# Editing an antibody Fv against a zinc-ribbon protein

An aspartate in a loop rich in prolines and aromatic residues marks the binding site on the target, a zinc-ribbon domain-containing protein from Eubacteriales. All structures and outcomes here are model predictions, and none has been checked by experiment.

Target (possibly a single domain): MMKCDCEERIGLEINSYNLFINLKDFFEQQEQEGLFLDIKVDEPYYLWRNGNREVAYYATKWYKCKCCGCLWEFEYPDFPQKGFVKKYKDGIYNGTQVIDSKIK

Starting Fv: VH: EVQLVESGGGLVQPGGSLRLSCAASGFTFSDNDMVWVRQAPGKGLEWVAFIDEDGGETYYADTMKGRFTISRDNSKNTLYLQMNSLRAEDTAVYYCTRPHAPPYEEEVWGQGTLVTVSS VL: DIQMTQSPSSLSASVGDRVTITCSASSSITRVYWYQQKPGKSPKPWIYRTSNLESGVPSRFSGSGSGTDFTLTISSLQPEDFATYYCQHSARYPYTFGQGTKVEIK

Backbone model:
């Protein structure tokens, strides 16, 4: 029986290179051991619109736990933006923040 | 029309001091982190210093640490670089930049201001 | 410090050639930014977050890569593409640039 500890783990903000590397190694090891699947990132976490221009930011990785089905969203840090890890317990992505700047 | 306009460059003797200014317009200056980058004549780009939107965090390249101070005055929409104990190797064009960062905004560079350190 | 090494340092190419510039980091990084600079001008942001073209950048440019190895590719070189290209990382202070790659007409 495949077991995981996703219920006990939480998301966090990534504000240092060392934390980023530790998390990257963790997720890659879970994938290598067959517990997590690296799945396609197909929804942006941030969507900004200004008239006829649209900017979408996609997280670097999504991982799905084979055991519990939760979705892990992993955004690598990027100057000056901090990274993050977020958990979607039911495996349904609802993390998109939409910003519409049409207001005058 | 986002603009960054550097000023304050010029000729200065080794050991001297100079303060560069960068006037910002066309965006909310106080919401944005700012960076200085320099380029010595005929050389590549060198990151100099970073300051966050309220001045609470600053970072410097090791070769400038202790000699250069980045600061900002949000009421004047102006970024500063105080340069002390100048050396010949500080001769460069200094660029003020608004880095690419959420919410998405395009990265913006000024035209640069030349600092020449020579006796 | 994470050092960025560009390869080649310079190249000569003809109009219409495919050109590939590489940028290698001394440690794992997150994403790279590319800049185009012409003589006497300030650098222009060109590609952000590894693969996204800045506004006005022609579609013949592309960026890719992950980990330590990143590329900028020009699918069919045009006369206006002769310039120096720089990469930069943003994974940790200091946010160093590569030494540059000069693209010249053959």
């Amino acid at each position: 029986m495949m077991k995981c500890d996703c219920e006990e783990r939480i998301g966090l903000e990534i504000n240092s290179y060392n934390l980023f590397i530790n998390l990257k190694d963790f997720f890659e090891q879970q994938e290598q051991e067959g517990l997590f699947l690296d799945i396609k990132v197909d929804e942006p976490y941030y969507l900004w619109r200004n008239g006829n221009r649209e900017v979408a930011y996609y997280a670097t990785k999504w991982y799905k736990c084979k055991c519990c089905g939760c979705l892990w969203e992993f955004e690598y840090p990027d100057f000056p933006q901090k990274g993050f890890v977020k958990k979607y317990k039911d495996g349904i992505y609802n993390g998109t923040q939409v910003i519409d700047s049409k207001i005058k | 029309e986002v603009q960054l306009v550097e000023s304050g460059g010029g000729l200065v003797q080794p050991g001297g001091s100079l303060r560069l200014s960068c006037a910002a317009s066309g965006f909310t200056f106080s919401d944005n982190d700012m960076v200085w980058v320099r380029q010595a004549p005929g050389k590549g780009l060198e990151w100099v210093a970073f300051i966050d939107e309220d001045g609470g965090e600053t970072y410097y390249a090791d070769t400038m640490k202790g000699r250069f101070t980045i600061s900002r005055d949000n009421s004047k929409n102006t970024l500063y670089l105080q340069m002390n104990s100048l050396r010949a190797e500080d001769t460069a064009v200094y660029y003020c930049t608004r880095p690419h960062a959420p919410p998405y905004e395009e990265e913006v560079w000024g035209q640069g201001t030349l600092v020449t350190v020579s006796s | 410090d994470i050092q960025m090494t560009q390869s080649p340092s310079s190249l000569s190419a003809s109009v219409g050639d495919r050109v590939t510039i590489t940028c290698s980091a001394s440690s794992s990084i997150t994403r790279v930014y590319w800049y185009q600079q012409k003589p006497g001008k300030s650098p222009k942001p060109w590609i952000y977050r590894t693969s996204n073209l800045e506004s006005g950048v022609p579609s013949r440019f592309s960026g890719s890569g992950s980990g330590t190895d990143f590329t900028l590719t020009i699918s069919s070189l045009q006369p206006e593409d002769f310039a120096t290209y720089y990469c930069q990382h943003s994974a940790r202070y200091p946010y160093t640039f590569g030494q540059g790659t000069k693209v010249e007409i053959k």

Numbering is sequential along each chain. Binder residues are marked VH or VL, and unmarked residues are the target's. The aspartate, Asp78, initially meets VL Tyr33, Arg49 and Ser90, while CDR-H3 lies against strands bearing Tyr46, Trp48, Arg53 and Tyr57. Each variant is built on and compared with the incumbent, the best design so far.

Variant 1. VH P102A/E106L is predicted to be very harmful. In CDR-H3, VH Pro102 packs against Tyr57 and Gln81, and VH Glu106 forms a salt bridge with Arg53. Alanine loosens the backbone and leucine removes the charge. Either could explain why the model cannot place this Fv with confidence.

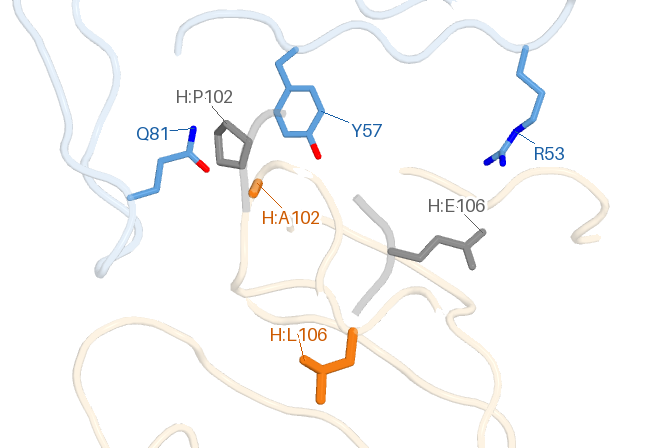
VH P102A/E106L beside Arg53, Tyr57 and Gln81, with old side chains gray, new ones orange and target residues blue. These views use one predicted model apiece and draw its polar contacts as dashes; a bond that most other predictions lack is treated as absent in the text.

Variant 2. With VH A101D, predicted affinity falls sharply. VH Ala101 only grazes Tyr57, so lost contact hardly accounts for the absence of a reliable pose. One possibility is that another acid disturbs a CDR-H3 that already has glutamates at positions 105 to 107.

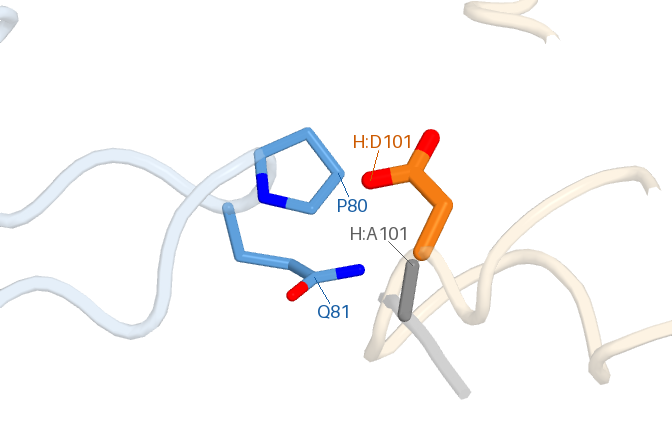
VH A101D near Pro80 and Gln81.

Variant 3. The Fv carrying VH E106Q/VL I29Y is far less likely to bind, by the model, and its pose is uncertain. Glutamine keeps the size of VH Glu106 but cannot form its salt bridge with Arg53. VL Ile29 scarcely reaches Phe20, and a bulky tyrosine there might distort CDR-L1. The effects cannot be separated.

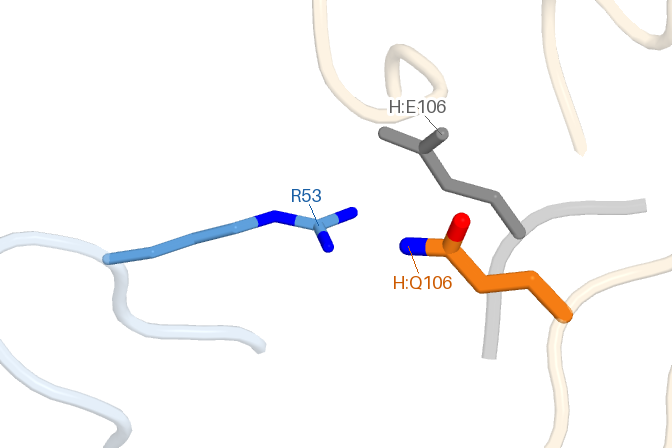
VH E106Q beside Arg53.

Variant 4. Predicted affinity drops steeply with VL R49Y/A91V, and no dependable complex emerges. VL Arg49, in CDR-L2, lies on Tyr57 and forms salt bridges with Glu75 and Asp78. Tyrosine could preserve the packing but not the charge pairing. Valine also adds bulk where VL Ala91 of CDR-L3 meets Tyr17, so either edit may be responsible.

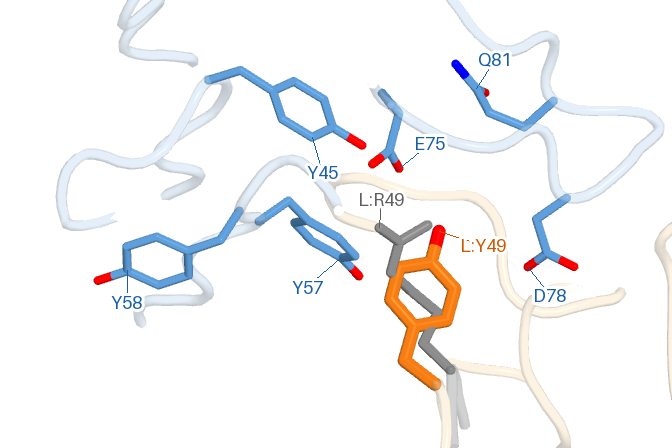
VL R49Y among Tyr57, Glu75, Asp78 and neighbouring residues.

Variant 5. VH F50M/P103M is predicted to be harmless but brings no gain. In CDR-H2, VH Met50 packs on Pro80 as the phenylalanine did. At VH 103, methionine trades the proline's contact with Tyr46 for one with Ile99. Nonpolar packing seems to be exchanged evenly, and the starting design remains the incumbent.

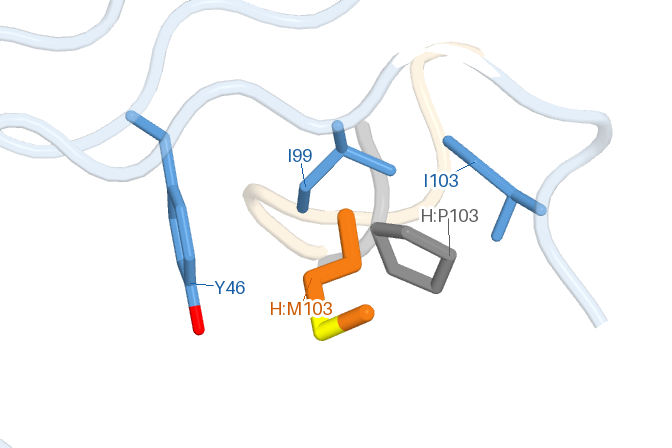
VH P103M with Tyr46, Ile99 and Ile103.

Variant 6. VH E106M/VL T30I is much less likely to bind, by the model, which finds no convincing pose. Methionine gives up the salt bridge to Arg53. VL Thr30, in CDR-L1, sits against Phe20, Tyr76 and Pro77 and hydrogen-bonds to the Pro77 backbone, which an isoleucine side chain cannot do. Every variant lacking VH Glu106 has fared badly, but always alongside another edit.

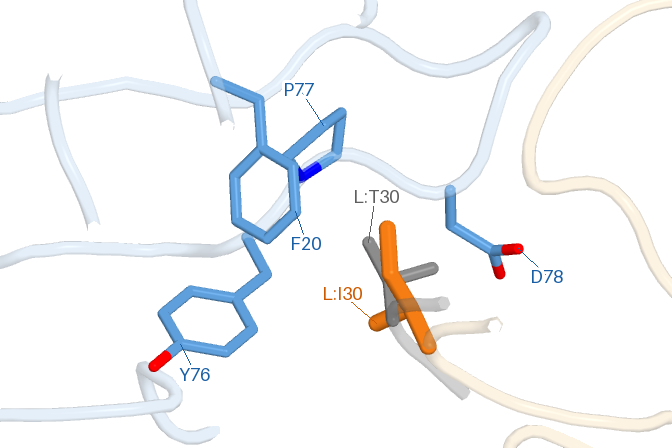
VL T30I beside Phe20, Tyr76, Pro77 and Asp78.

Variant 7. Predicted affinity rises with VH A101Y/E105P. VH Tyr101 reaches Pro80 and Gln81, beyond the alanine's faint contact with Tyr57. VH Glu105 had no stable partner, whereas proline packs against Trp48 and Val55, and VH Pro103 now touches Ile99. A rigid, nonpolar ring plausibly suits these hydrophobic strand residues, although this variant cannot divide the credit. Both edits enter the incumbent.

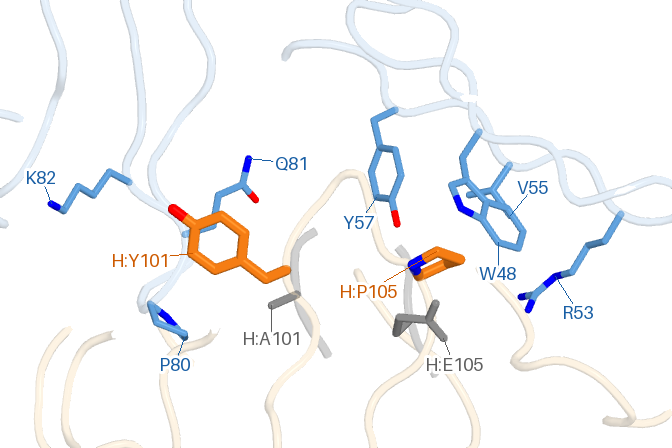
VH A101Y/E105P with Trp48, Val55, Pro80, Gln81 and nearby residues.

Variant 8. VH P102Y/VL A91G is predicted to be harmful. VH Tyr102 keeps the proline's contacts with Tyr46 and Tyr57 but swaps Gln81 for Tyr45. VL Ala91 only brushed Tyr17 and Phe79, while glycine makes backbone hydrogen bonds to Asp78 and Phe79. These contacts do not explain the decline; greater flexibility in either loop might.

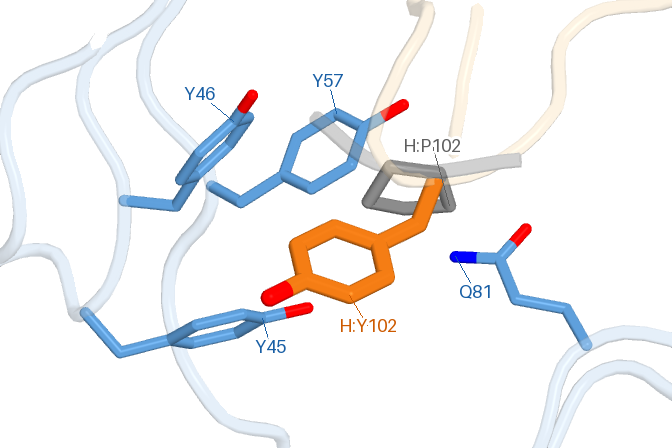
VH P102Y among Tyr45, Tyr46, Tyr57 and Gln81.

Variant 9. VH Y101D is predicted to be helpful and is carried forward. Aspartate still touches Pro80 but no longer Gln81, and VH Phe50 loses its contact with Pro80, so packing does not explain the gain. This design differs from variant 2 only in having proline rather than glutamate at VH 105. That proline may accommodate the aspartate by shaping the loop or by reducing its negative charge.

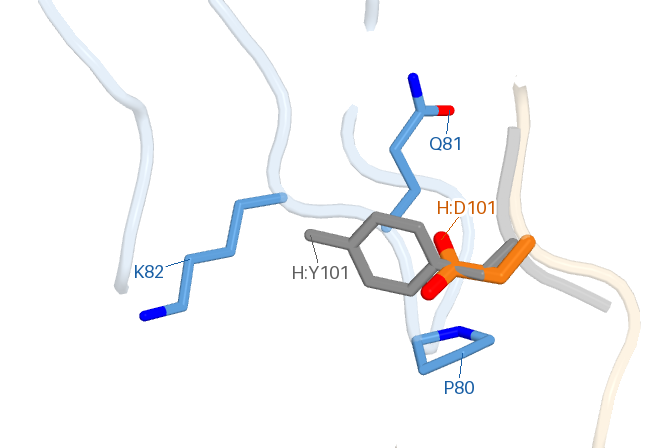
VH Y101D beside Pro80, Gln81 and Lys82.

Variant 10. VL Y48K/R49D causes a large fall in predicted affinity and leaves the pose unresolved. Lysine replaces the framework ring of VL Tyr48, which rests on Val55. VL Arg49 pairs with Glu75 and Asp78 and hydrogen-bonds to the Tyr58 backbone, whereas aspartate would face those acids with a like charge. Repulsion is a plausible cause, though the edits are not tested separately.

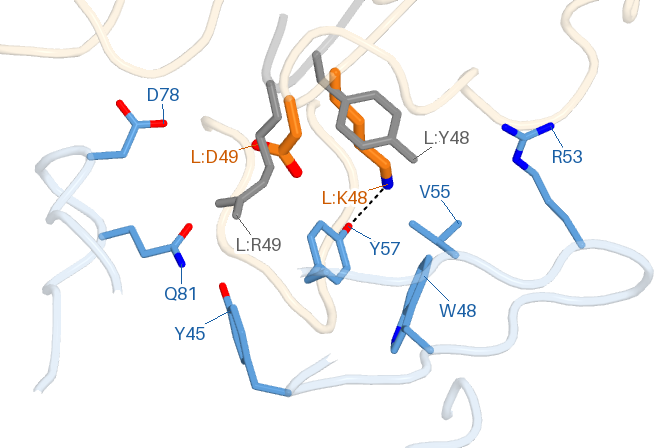
VL Y48K/R49D with Val55, Tyr57, Asp78 and surrounding residues.

Variant 11. VH Y104F leaves predicted affinity essentially unchanged. VH Tyr104, in CDR-H3, only skims Trp48, Tyr57, Ile99 and Lys104, while phenylalanine settles against Lys104. The hydroxyl appears dispensable, but the edit is not retained.

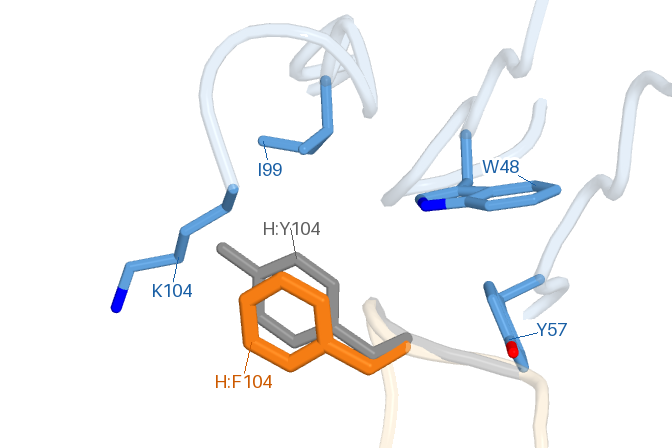
VH Y104F among Trp48, Tyr57, Ile99 and Lys104.

Variant 12. By the model, VH P105Y makes binding far less likely. The compact ring of VH Pro105 fits against Trp48 and Val55, and with tyrosine no trustworthy pose is found. This single edit suggests that hydrophobic surface is not enough here, and that the proline's small size or backbone constraint matters.

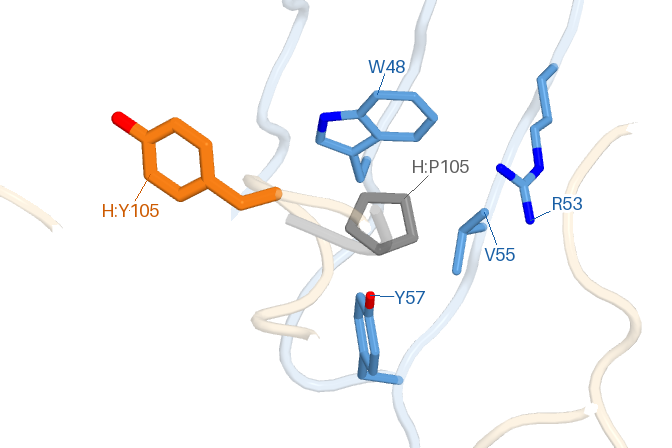
VH P105Y laid onto the incumbent's pose, with Trp48, Arg53, Val55 and Tyr57.

Variant 13. Predicted affinity falls with VL Y33Q. VL Tyr33, in CDR-L1, both packs against Asp78 and hydrogen-bonds to it, whereas glutamine holds no lasting target contact. VH Val35 and VH Phe50 also lose Phe79. Although glutamine can donate hydrogen bonds, it probably lacks the reach and rigidity of the tyrosine.

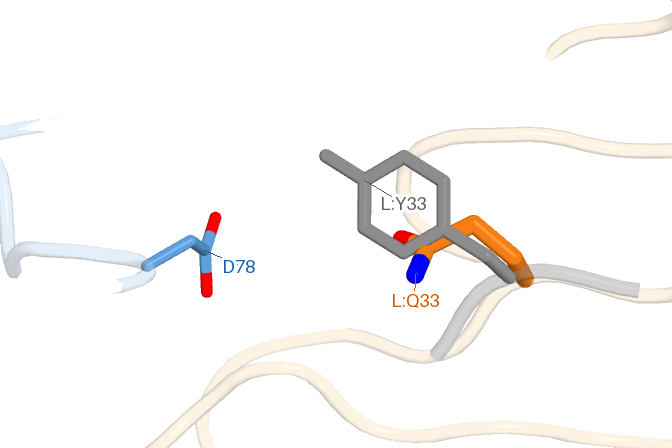
VL Y33Q beside Asp78.

Variant 14. VH P102F/VL S90W is less likely to bind, by the model. VH Phe102 keeps Tyr46 but loses Tyr57 and Gln81. In CDR-L3, VL Trp90 preserves the backbone hydrogen bond with Phe79 and reaches Pro80, but forfeits the serine's hydrogen bond to Asp78 and its packing on Phe79. Either large ring may fit poorly where a compact residue sat.

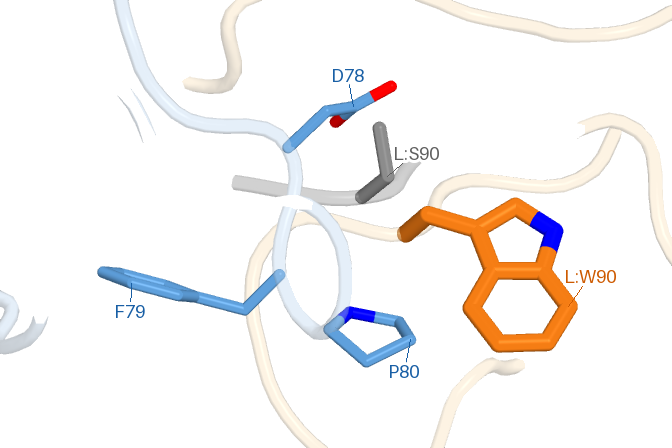
VL S90W with Asp78, Phe79 and Pro80.

Variant 15. VH P105I/VL S90K is predicted to be severely harmful. VH Ile105 does not maintain the proline's contacts with Trp48 and Val55. VL Lys90 touches Asp78 but forms no salt bridge, and the serine's hydrogen bonds to Asp78 and Phe79 disappear. The pose shifts, and VH His100 loses its hydrogen bond to Tyr57. Opposite charge does not guarantee pairing, though either edit could drive the loss.

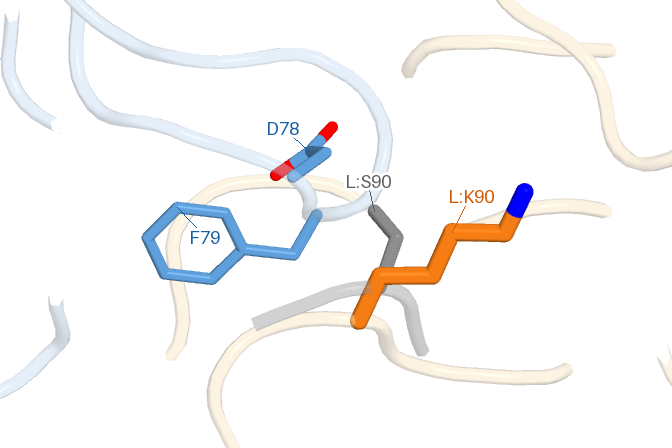
VL S90K beside Asp78 and Phe79.

Variant 16. With VH Y104F/VL Y95L, predicted affinity rises. VH Phe104 turns the tyrosine's glancing contacts into packing on Trp48, Ser101 and Lys104, and VL Leu95, in CDR-L3, stays on Phe79. VH Thr28, Asp31 and Asn32 of CDR-H1 now engage Lys104, while VH Val35 and Phe50 lose Phe79. Since VH Y104F alone was neutral, the gain points to the leucine, alone or in combination; its smaller size may let the Fv settle differently. Both edits join the incumbent.

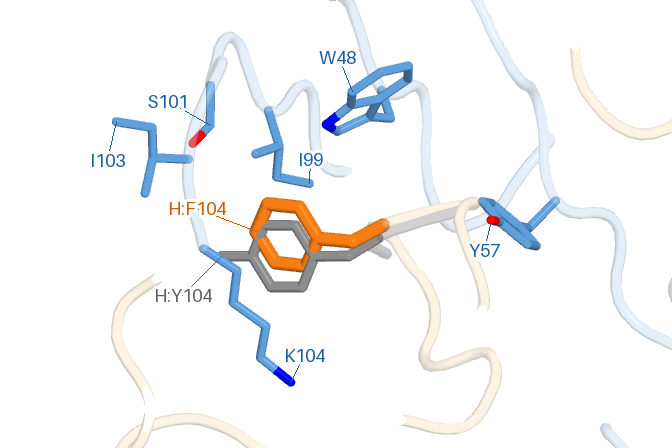
VH Y104F with Trp48, Ser101, Lys104 and adjacent residues.

Variant 17. The model rates VH H100Q harmless, with no benefit. VH Gln100 keeps the histidine's hydrogen bond to Tyr57 but not its packing, suggesting that the polar contact matters more than the ring. Elsewhere, VL gains contacts with Arg53, Val55 and Tyr58 as VH loses some with Lys82 and Lys104. The incumbent stands.

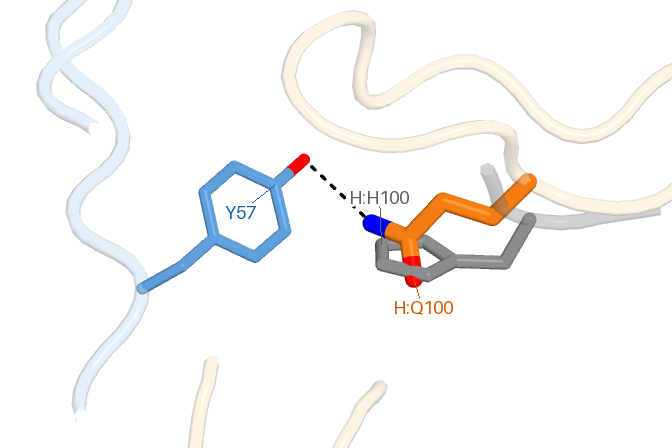
VH H100Q beside Tyr57.

Variant 18. Predicted affinity falls markedly with VH P105M/VL T30I. VH Met105 loses the proline's packing on Trp48, Arg53 and Val55, and CDR-H1 releases Lys104. VL Ile30 adds Phe20 and Pro77 to the threonine's contact with Tyr76, without rescuing the design. Given variant 12, losing the proline is the likelier cause, but it is not isolated here.

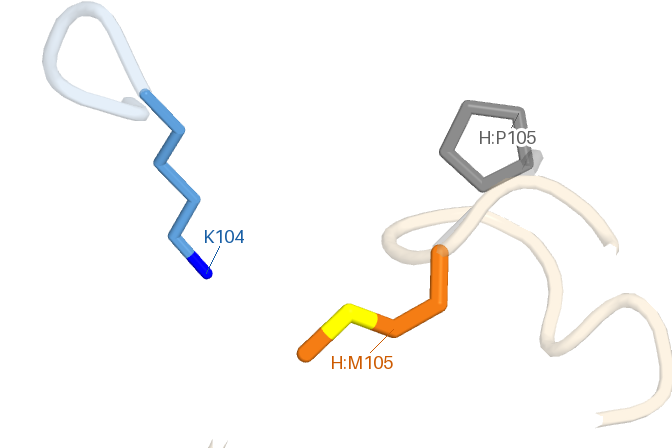
VH P105M, with the incumbent laid onto the new pose and Lys104 shown.

The best design overall is variant 16, carrying VH A101D/Y104F/E105P and VL Y95L relative to the start. It is predicted to bind far better than the starting Fv, with a confidently modelled interface.

Final Fv: VH: EVQLVESGGGLVQPGGSLRLSCAASGFTFSDNDMVWVRQAPGKGLEWVAFIDEDGGETYYADTMKGRFTISRDNSKNTLYLQMNSLRAEDTAVYYCTRPHDPPFPEEVWGQGTLVTVSS VL: DIQMTQSPSSLSASVGDRVTITCSASSSITRVYWYQQKPGKSPKPWIYRTSNLESGVPSRFSGSGSGTDFTLTISSLQPEDFATYYCQHSARYPLTFGQGTKVEIK

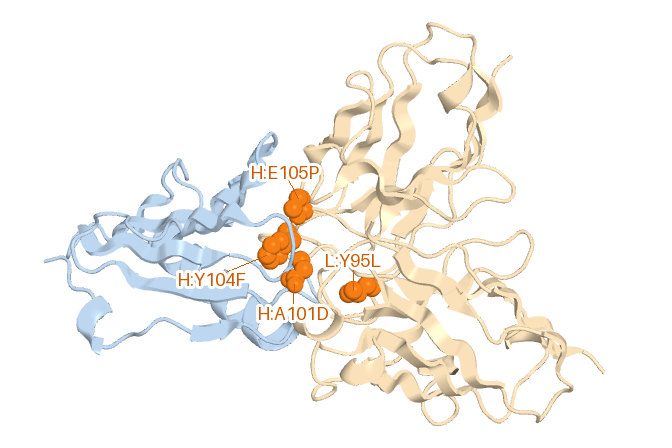
The final complex, with the target pale blue, the binder pale orange and side chains that differ from the start as orange spheres.

Around Glu75 and Asp78, the predictions favor positive charge and well-placed hydroxyls: VL Arg31 and Arg49 for salt bridges, and VL Tyr33 and Ser90 for hydrogen bonds. Of these, only the tyrosine is tested alone. Neighbouring Phe79 suits a nonpolar partner such as VL Leu95.

Along the strands, they favor a rigid, proline-rich CDR-H3, with VH Pro102 on Tyr46 and Tyr57, VH Pro105 on Trp48 and Val55, and a hydrogen-bonding residue at VH 100 for Tyr57. VH Phe104 and CDR-H1 contact Lys104, which also forms a salt bridge with VH Asp101 in the final model. That aspartate is favored only in designs with VH Pro105.

The predictions argue against replacing VH Pro102 or Pro105, enlarging VL Ser90, or removing the charge of VL Arg49, though much of this evidence comes from paired edits. VH Glu106 is also safer kept, even though its salt bridge is absent from the final model.